An arginine in a loop, flanked by a serine and a glutamate, is a landmark of this site on large ribosomal subunit protein uL13 from the Parcubacteria group. The binder was an antibody Fv, numbered sequentially along its heavy and light chains. All structures and binding effects described here were computed, not observed.

Target sequence: MQRSLVVETHTFDASREPLGRLATKVAVLLMGKHRPSFQRHQKQPVRVVVTRSDAVMLTGRKEQQKMYRRHSGYVGHLKEFTADWMREHDSRVMIREAVSGMLPKNRLRKQLMKQLEIHKGDAK

Starting Fv: VH: QVQLVQSGAEVKKPGASVKVSCKASGYTFLFSDIHWVRQAPGQGLEWMGEIDPLREITNYNEKFNTRVTMTRDTSTSTVYMELSSLRSEDTAVYYCVLVPTETTTKAEDYWGQGTTVTVSS VL: DIQLTQSPSFLSASVGDRVTITCSASTSLKYIEWYQQKPGKAPKLLIYTTDRLASGVPSRFSGSGSGTEFTLTISSLQPEDFATYYCHQHFSRPKTFGQGTKLEIK

Structure prediction before any mutation:
Amino acid sequence: MQRSLVVETHTFDASREPLGRLATKVAVLLMGKHRPSFQRHQKQPVRVVVTRSDAVMLTGRKEQQKMYRRHSGYVGHLKEFTADWMREHDSRVMIREAVSGMLPKNRLRKQLMKQLEIHKGDAK
Amino acid sequence: QVQLVQSGAEVKKPGASVKVSCKASGYTFLFSDIHWVRQAPGQGLEWMGEIDPLREITNYNEKFNTRVTMTRDTSTSTVYMELSSLRSEDTAVYYCVLVPTETTTKAEDYWGQGTTVTVSS
Amino acid sequence: DIQLTQSPSFLSASVGDRVTITCSASTSLKYIEWYQQKPGKAPKLLIYTTDRLASGVPSRFSGSGSGTEFTLTISSLQPEDFATYYCHQHFSRPKTFGQGTKLEIK
């Protein structure tokens, strides 16, 4: 007996709420915690789409204080970027990192992150 | 479709409390932010606070922080706003507002019909 | 608290006129919203993210601005546009509205 797999899809506009609140909602959905069939070690058929990552915002103080860090490939060479710079150049990463940080650190995390789709502009 | 239906008008004396309900119908309740906004007669709009129904996390306008409490009942898709120690200045229309972040195109929000609360001696 | 000050507070205009309402913020804002409210009704979202039309809003409405200065423009006023307009910020708590601009028929 095999059931048809229906993927539950949720679409969010990143401009409508602060990044932290958005990321929490996305993480809950990706884990399937909203579903009656939720089991901690089991992937659910959930897909999340986030649009308008280019308009993502932080709360007032965090807009000035949040720094994003990347290694340049050289030992001891760290690059730092402001939220404004990241929004302009790498806004999808802002959302991806926030959501990933809210998922359990287990082997499902990578699989759950594949269920997250992020776009810079409006929904197509 | 999301619809917000608020409880009926209330007349209260100073010092009393009022609890206004806001029932949402629709599947977006759990993942939408619910706000309360009031409007005194002939005046502008004033944000009172918000509740995240998923986690029941609240943020109140400091002006009301000690007098306002917001709660929800997920089984009935209902949020409540309670304002205590009422004063004549609290006479207003109280709106609940559902701000869905789930959207495919253009933004919209949903406002309840408003609940008139009159505080008079 | 972030204060939003609208100008003018009151405006009388004729059908077909171009109308501009301004909103000045006490600090730099990333975005603002605009709401329309008709007598006896709840407010309705017109503009979000400074310059985007909300669902069902006619194209004669437009928004612009950045930093501390924002505008709402109605390119050709219609009878149904006579209302009170509010700017709104949700960038910082408490969330605040402008004092409103009442637009009346001349």

At the start, heavy CDR-H3 lay along the target strand from H10 to D13 and rested against target R16 and E17. Heavy D33 formed salt bridges with R21 and K25 on a target helix, while light CDR-L3 touched target M57, G60 and E63. Each candidate was made from, and compared with, the parent sequence, meaning the best design up to that point.

The first candidate, heavy T103A + light Y31W + light Y48F + light F91R, underperformed in silico by a wide margin. Heavy T103 had shared a backbone hydrogen bond with target T11, light Y31 had rested on target A55, and light F91 on target G60 and E63; light Y48 had only grazed the surface. The candidate had no reliable pose, so no single replacement could be blamed.

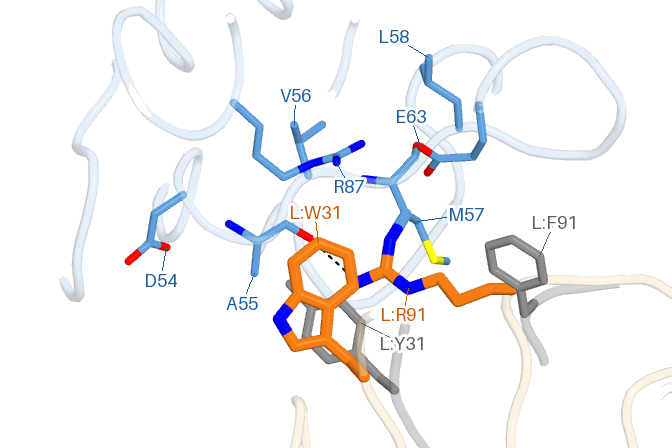
Light F91R and light Y31W near target A55, M57 and E63, with old side chains gray, new ones orange and target residues blue. Only one of the repeated predictions is pictured each time, with dashes for its possible hydrogen bonds; the description keeps to bonds found in a majority of the models.

Light F91Y outperformed the parent sequence in silico and was carried forward. Like the phenylalanine, the tyrosine lay against target G60 and E63. Its hydroxyl may suit this polar spot, but the position gained no contact that would explain the improvement.

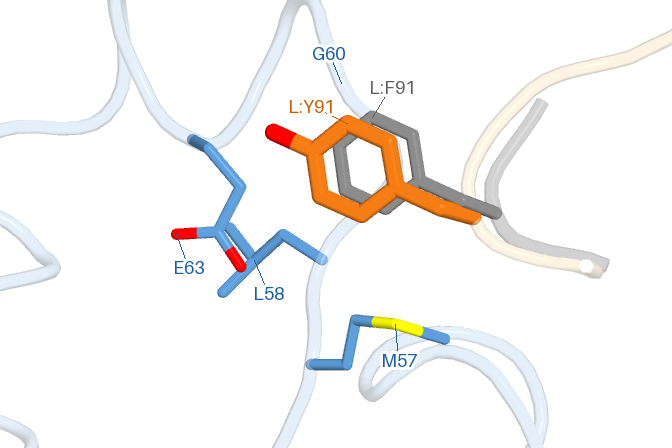
Light F91Y beside target M57, G60 and E63.

Heavy L30I + heavy F31L + heavy A107P + light Y91F underperformed in silico. Heavy position 30 still had no steady contact, heavy L31 kept a backbone hydrogen bond to target K25, and heavy P107 stayed against target R16. Light F91 traded contact with target E63 for M57 and bonded to target G60 through the backbone. Undoing the earlier gain may have contributed.

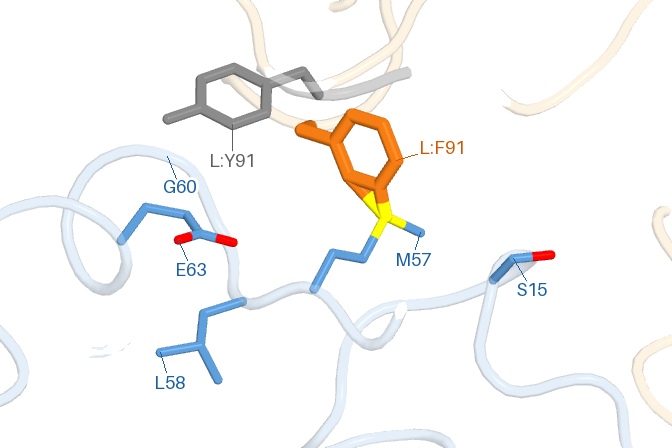
Light Y91F near target M57, G60 and E63.

With heavy T103I + heavy D109N + light R52E + light H90S, the Fv greatly underperformed in silico. Heavy I103 kept the backbone bond to target T11, but heavy N109 reduced a salt bridge with target R16 to a hydrogen bond. Light E52 put a negative charge near target D122, where arginine had formed a salt bridge, and light S90 scarcely reached target M57. The lost charge pairs were plausible costs, though neither was tested alone.

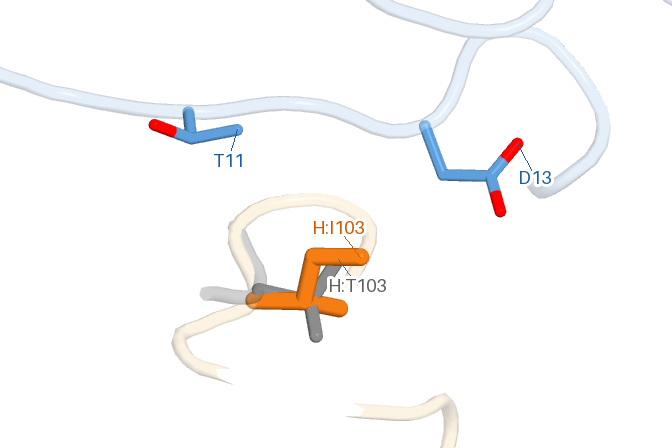
Heavy T103I beside target T11 and D13.

On its own, light H90I underperformed heavily in silico. Isoleucine touched target M57 just as histidine had, but elsewhere heavy D109 lost its salt bridge with target R16 and heavy T101 its hydrogen bond to target E17. The branched side chain may have unsettled neighboring CDR-H3 in this background.

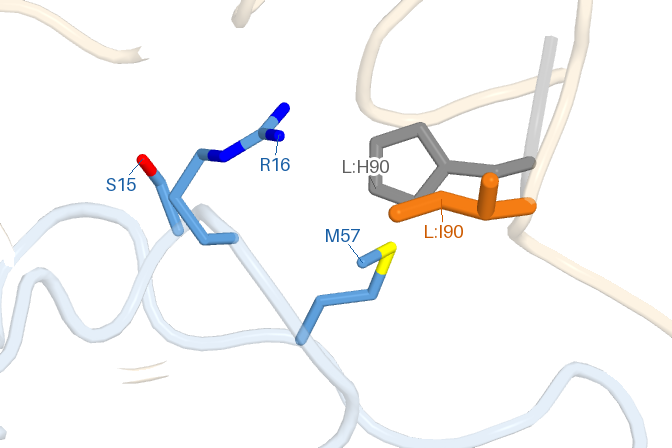
Light H90I near target S15, R16 and M57.

Light Y91R outperformed in silico, giving a new parent sequence. Where tyrosine had lain on target G60 and E63, arginine rested on target M57 and hydrogen-bonded to the backbone of target S15, A55 and V56. A guanidinium group can donate to several carbonyl oxygens at once, which probably outweighed the salt bridges lost by light K30 and light E33. The same arginine had been in the first candidate, showing how a combination can hide a useful replacement.

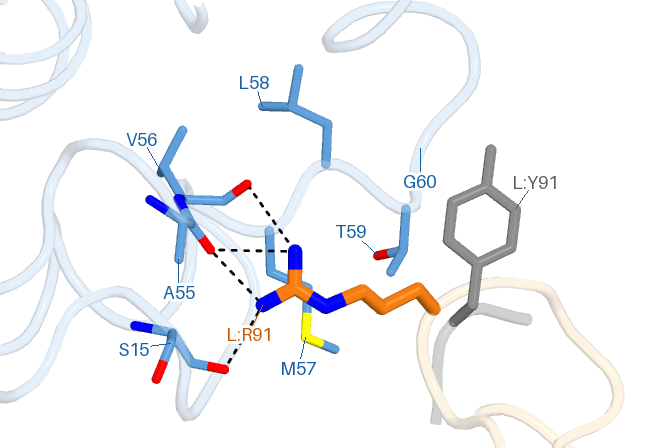
Light Y91R among target S15, A55, V56 and M57.

Tried on this new background, light H90I again fell far short, underperforming in silico. Histidine had rested on target M57; with isoleucine, no dependable pose emerged from which to read a cause.

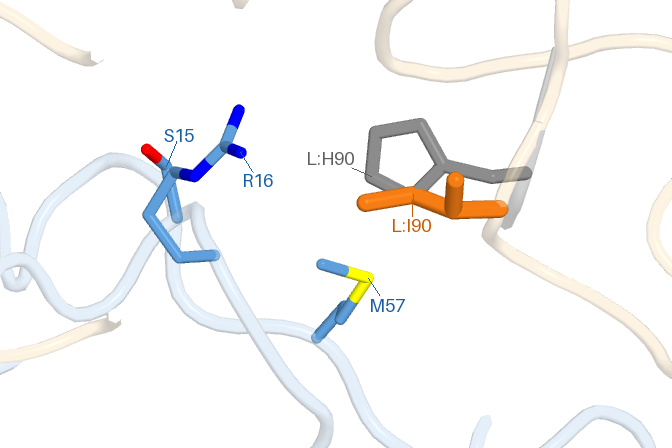
Light H90I with target S15, R16 and M57.

Heavy D52G + heavy R55K + heavy A107S + light T49I underperformed sharply in silico. In the parent sequence, heavy D52 and heavy R55 lay against target R21, heavy A107 touched target R16, and light T49 hydrogen-bonded to target R52. Glycine has no side chain to pack and isoleucine no hydroxyl to bond, but the uncertain pose left these as conjectures.

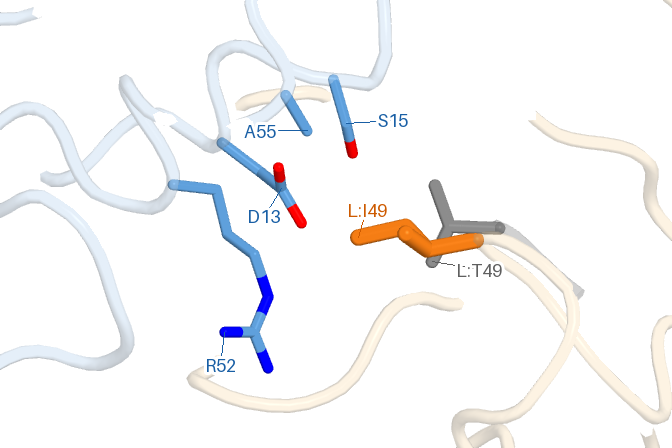
Light T49I near target D13, S15, R52 and A55.

Light S92M roughly matched the parent sequence in silico and was not kept. Serine had made no steady contact, and the longer methionine only brushed target Q64, apparently too lightly to matter.

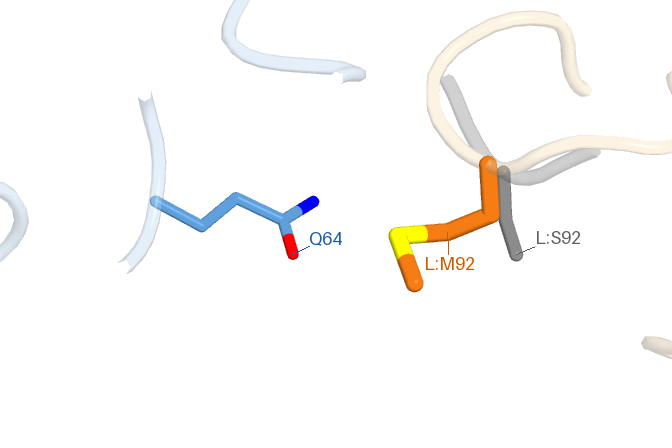
Light S92M beside target Q64.

For heavy P53A, performance in silico was essentially unchanged, and the parent sequence stayed. Neither residue at this CDR-H2 position engaged the target steadily, and the loop seemed to tolerate losing the rigid proline.

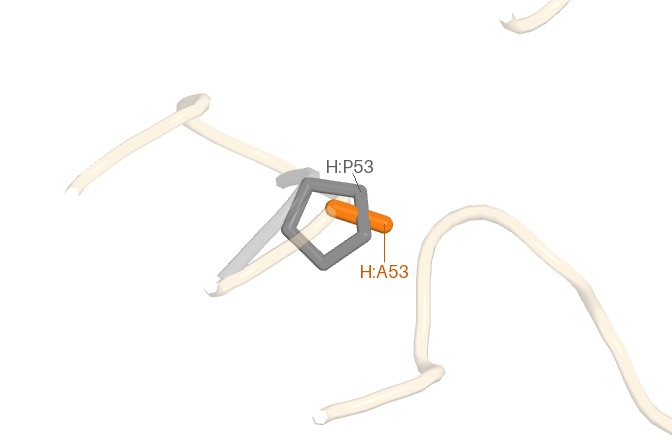
Heavy P53A, with no target residue close enough to draw.

Heavy P100A + light H90I + light S92M + light P94N outperformed in silico, and all four replacements entered the parent sequence. Light I90 now lay against target R16 as well as M57. Heavy A100 gave up the proline's faint touch on target R16, light M92 grazed target G60, and light position 94 still had no steady contact. Elsewhere, heavy V99 settled against target R16, light E33 regained its salt bridge with that arginine, and heavy T101 bonded to target K25. Removing two prolines may have let the loops accommodate an isoleucine that had been costly alone, but only the whole set could be credited.

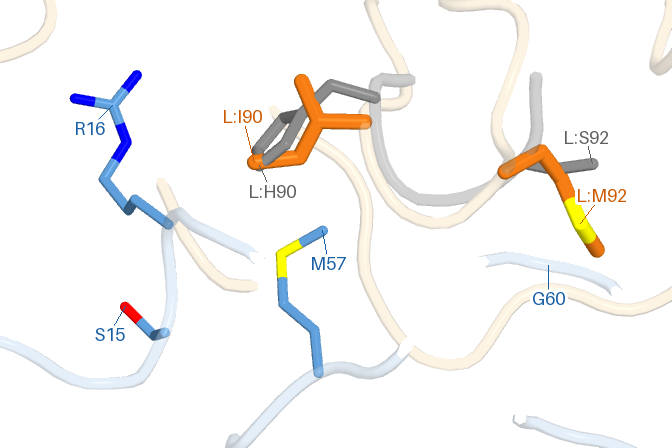
Light H90I and light S92M near target R16, M57 and G60.

The candidate heavy R55E + heavy T103V + light I90S + light R91Y underperformed severely in silico. Light S90 lost target R16 and M57, and light Y91 lost the arginine's backbone hydrogen bonds and the salt bridge it had by then formed with target E63. Heavy V103 kept the bond to target T11. Heavy E55 removed a like charge beside target R21 but also gave up packing there. The disengagement of CDR-L3 was a likely cost.

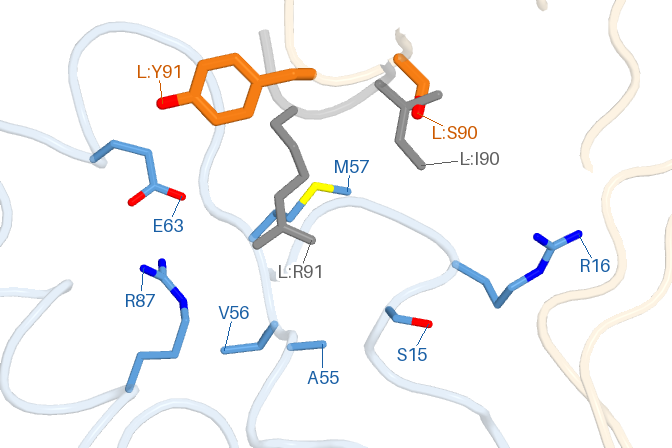
Light R91Y and light I90S near target R16, A55, M57 and E63.

A single charge reversal, heavy E102R, underperformed in silico. Glutamate had hydrogen-bonded to target H10 and lain against target H10 and F12, whereas arginine found no steady partner. Heavy F31 also lost its backbone bond to target K25, suggesting that the glutamate helped position the heavy chain.

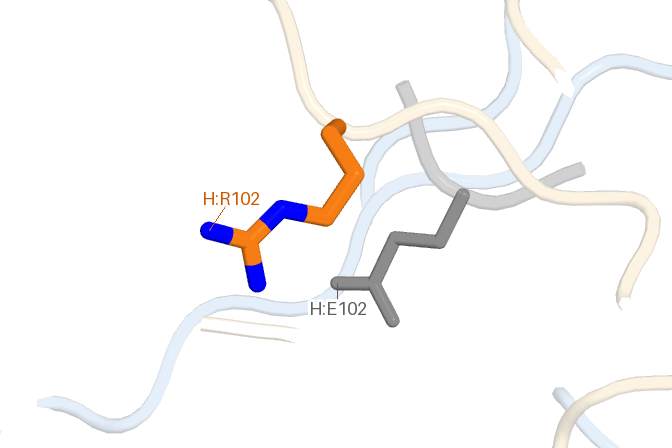
Heavy E102R, with the old binder laid onto the new pose and no target residue close enough to draw.

Heavy D33I + heavy T104D + light E33G + light Y48F underperformed in silico, and the gap was large. Heavy I33 touched target E17 but could not replace the salt bridges to target R21 and K25. Light G33 lost the salt bridge to target R16, light F48 no longer rested on that arginine, and heavy D104 lost a marginal contact with target T11. Stripping two carboxylates from such a basic surface probably hurt, although neither effect was isolated.

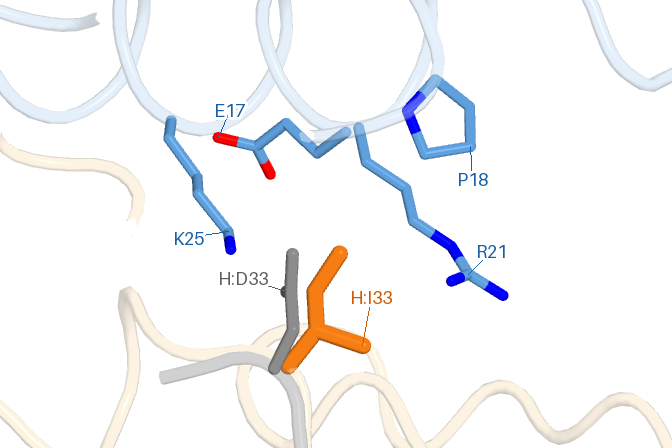
Heavy D33I among target E17, R21 and K25.

In the framework, light Y48P underperformed in silico. The tyrosine had packed against target R16, which proline hardly reached, and light Y35 lost its hydrogen bond to the same arginine. A broad ring seemed to help enclose it, though proline may also have distorted the backbone.

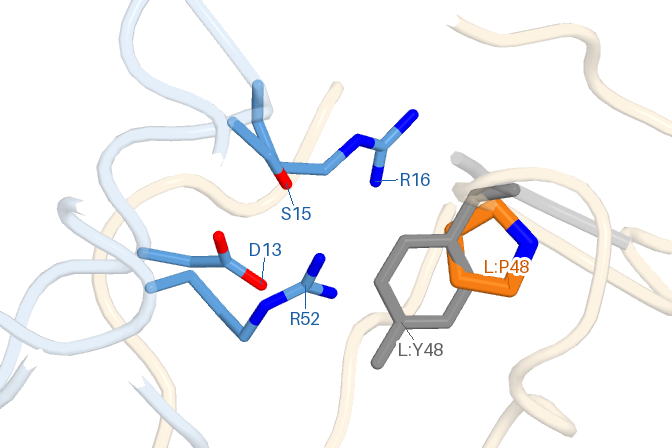
Light Y48P near target D13, S15, R16 and R52.

Heavy T103V + light I90H + light R91Y + light R93E also underperformed in silico. Light H90 and light Y91 both touched target M57, but the former lost target R16 and the latter the backbone bonds and the salt bridge to target E63. Heavy V103 still paired with target T11, and light E93 lost a slight touch on target G60. Packing on the methionine apparently did not make up for these losses.

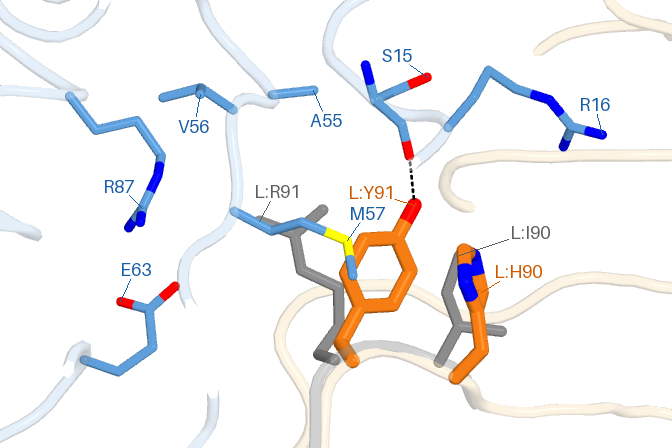
Light R91Y and light I90H near target R16, A55, M57 and E63.

Heavy E102S underperformed in silico. Serine made a backbone hydrogen bond with target T11 but gave up the glutamate's contacts with target H10 and F12, and heavy T101 lost its backbone pairing with target D13. Since a long basic and a short neutral side chain both fell behind, the position seemed to need glutamate's combination of reach and hydrogen-bond acceptors.

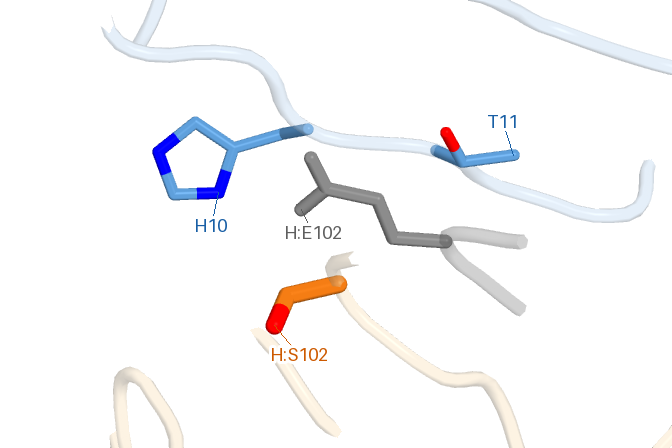
Heavy E102S near target H10 and T11, with the old binder laid onto the new pose.

The best design overall carried heavy P100A + light H90I + light F91R + light S92M + light P94N. It far outperformed the starting Fv in silico, and its interface was predicted with confidence.

Final Fv: VH: QVQLVQSGAEVKKPGASVKVSCKASGYTFLFSDIHWVRQAPGQGLEWMGEIDPLREITNYNEKFNTRVTMTRDTSTSTVYMELSSLRSEDTAVYYCVLVATETTTKAEDYWGQGTTVTVSS VL: DIQLTQSPSFLSASVGDRVTITCSASTSLKYIEWYQQKPGKAPKLLIYTTDRLASGVPSRFSGSGSGTEFTLTISSLQPEDFATYYCHQIRMRNKTFGQGTKLEIK

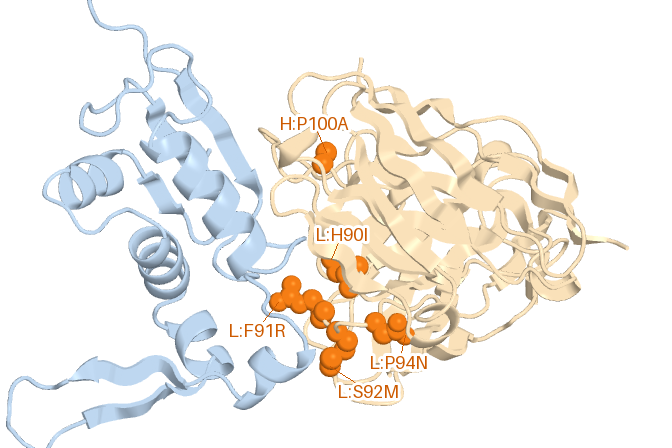
The final complex, with the target pale blue, the binder pale orange and side chains that differ from the start as orange spheres.

For this target, the predictions favor enclosing R16 with both chains: carboxylates at heavy 109 and light 33, a hydrogen-bonding tyrosine at light 35, and packing from heavy V99, heavy A107, light Y48 and light I90. That isoleucine was favored only alongside heavy A100, light M92 and light N94. At light 91 they favor arginine, which reached the backbone of target S15, A55 and V56 and the charge of target E63.

They also favor glutamate at heavy 102, against target H10 and F12, with the neighboring backbone paired to the target strand. Acidic heavy D33 and heavy E50 facing the basic target helix, and light R52 facing target D122, appear worth keeping, though none was tested alone. The changes to avoid are removing these charge partners, putting arginine or serine at heavy 102 or proline at light 48, and introducing isoleucine at light 90 by itself.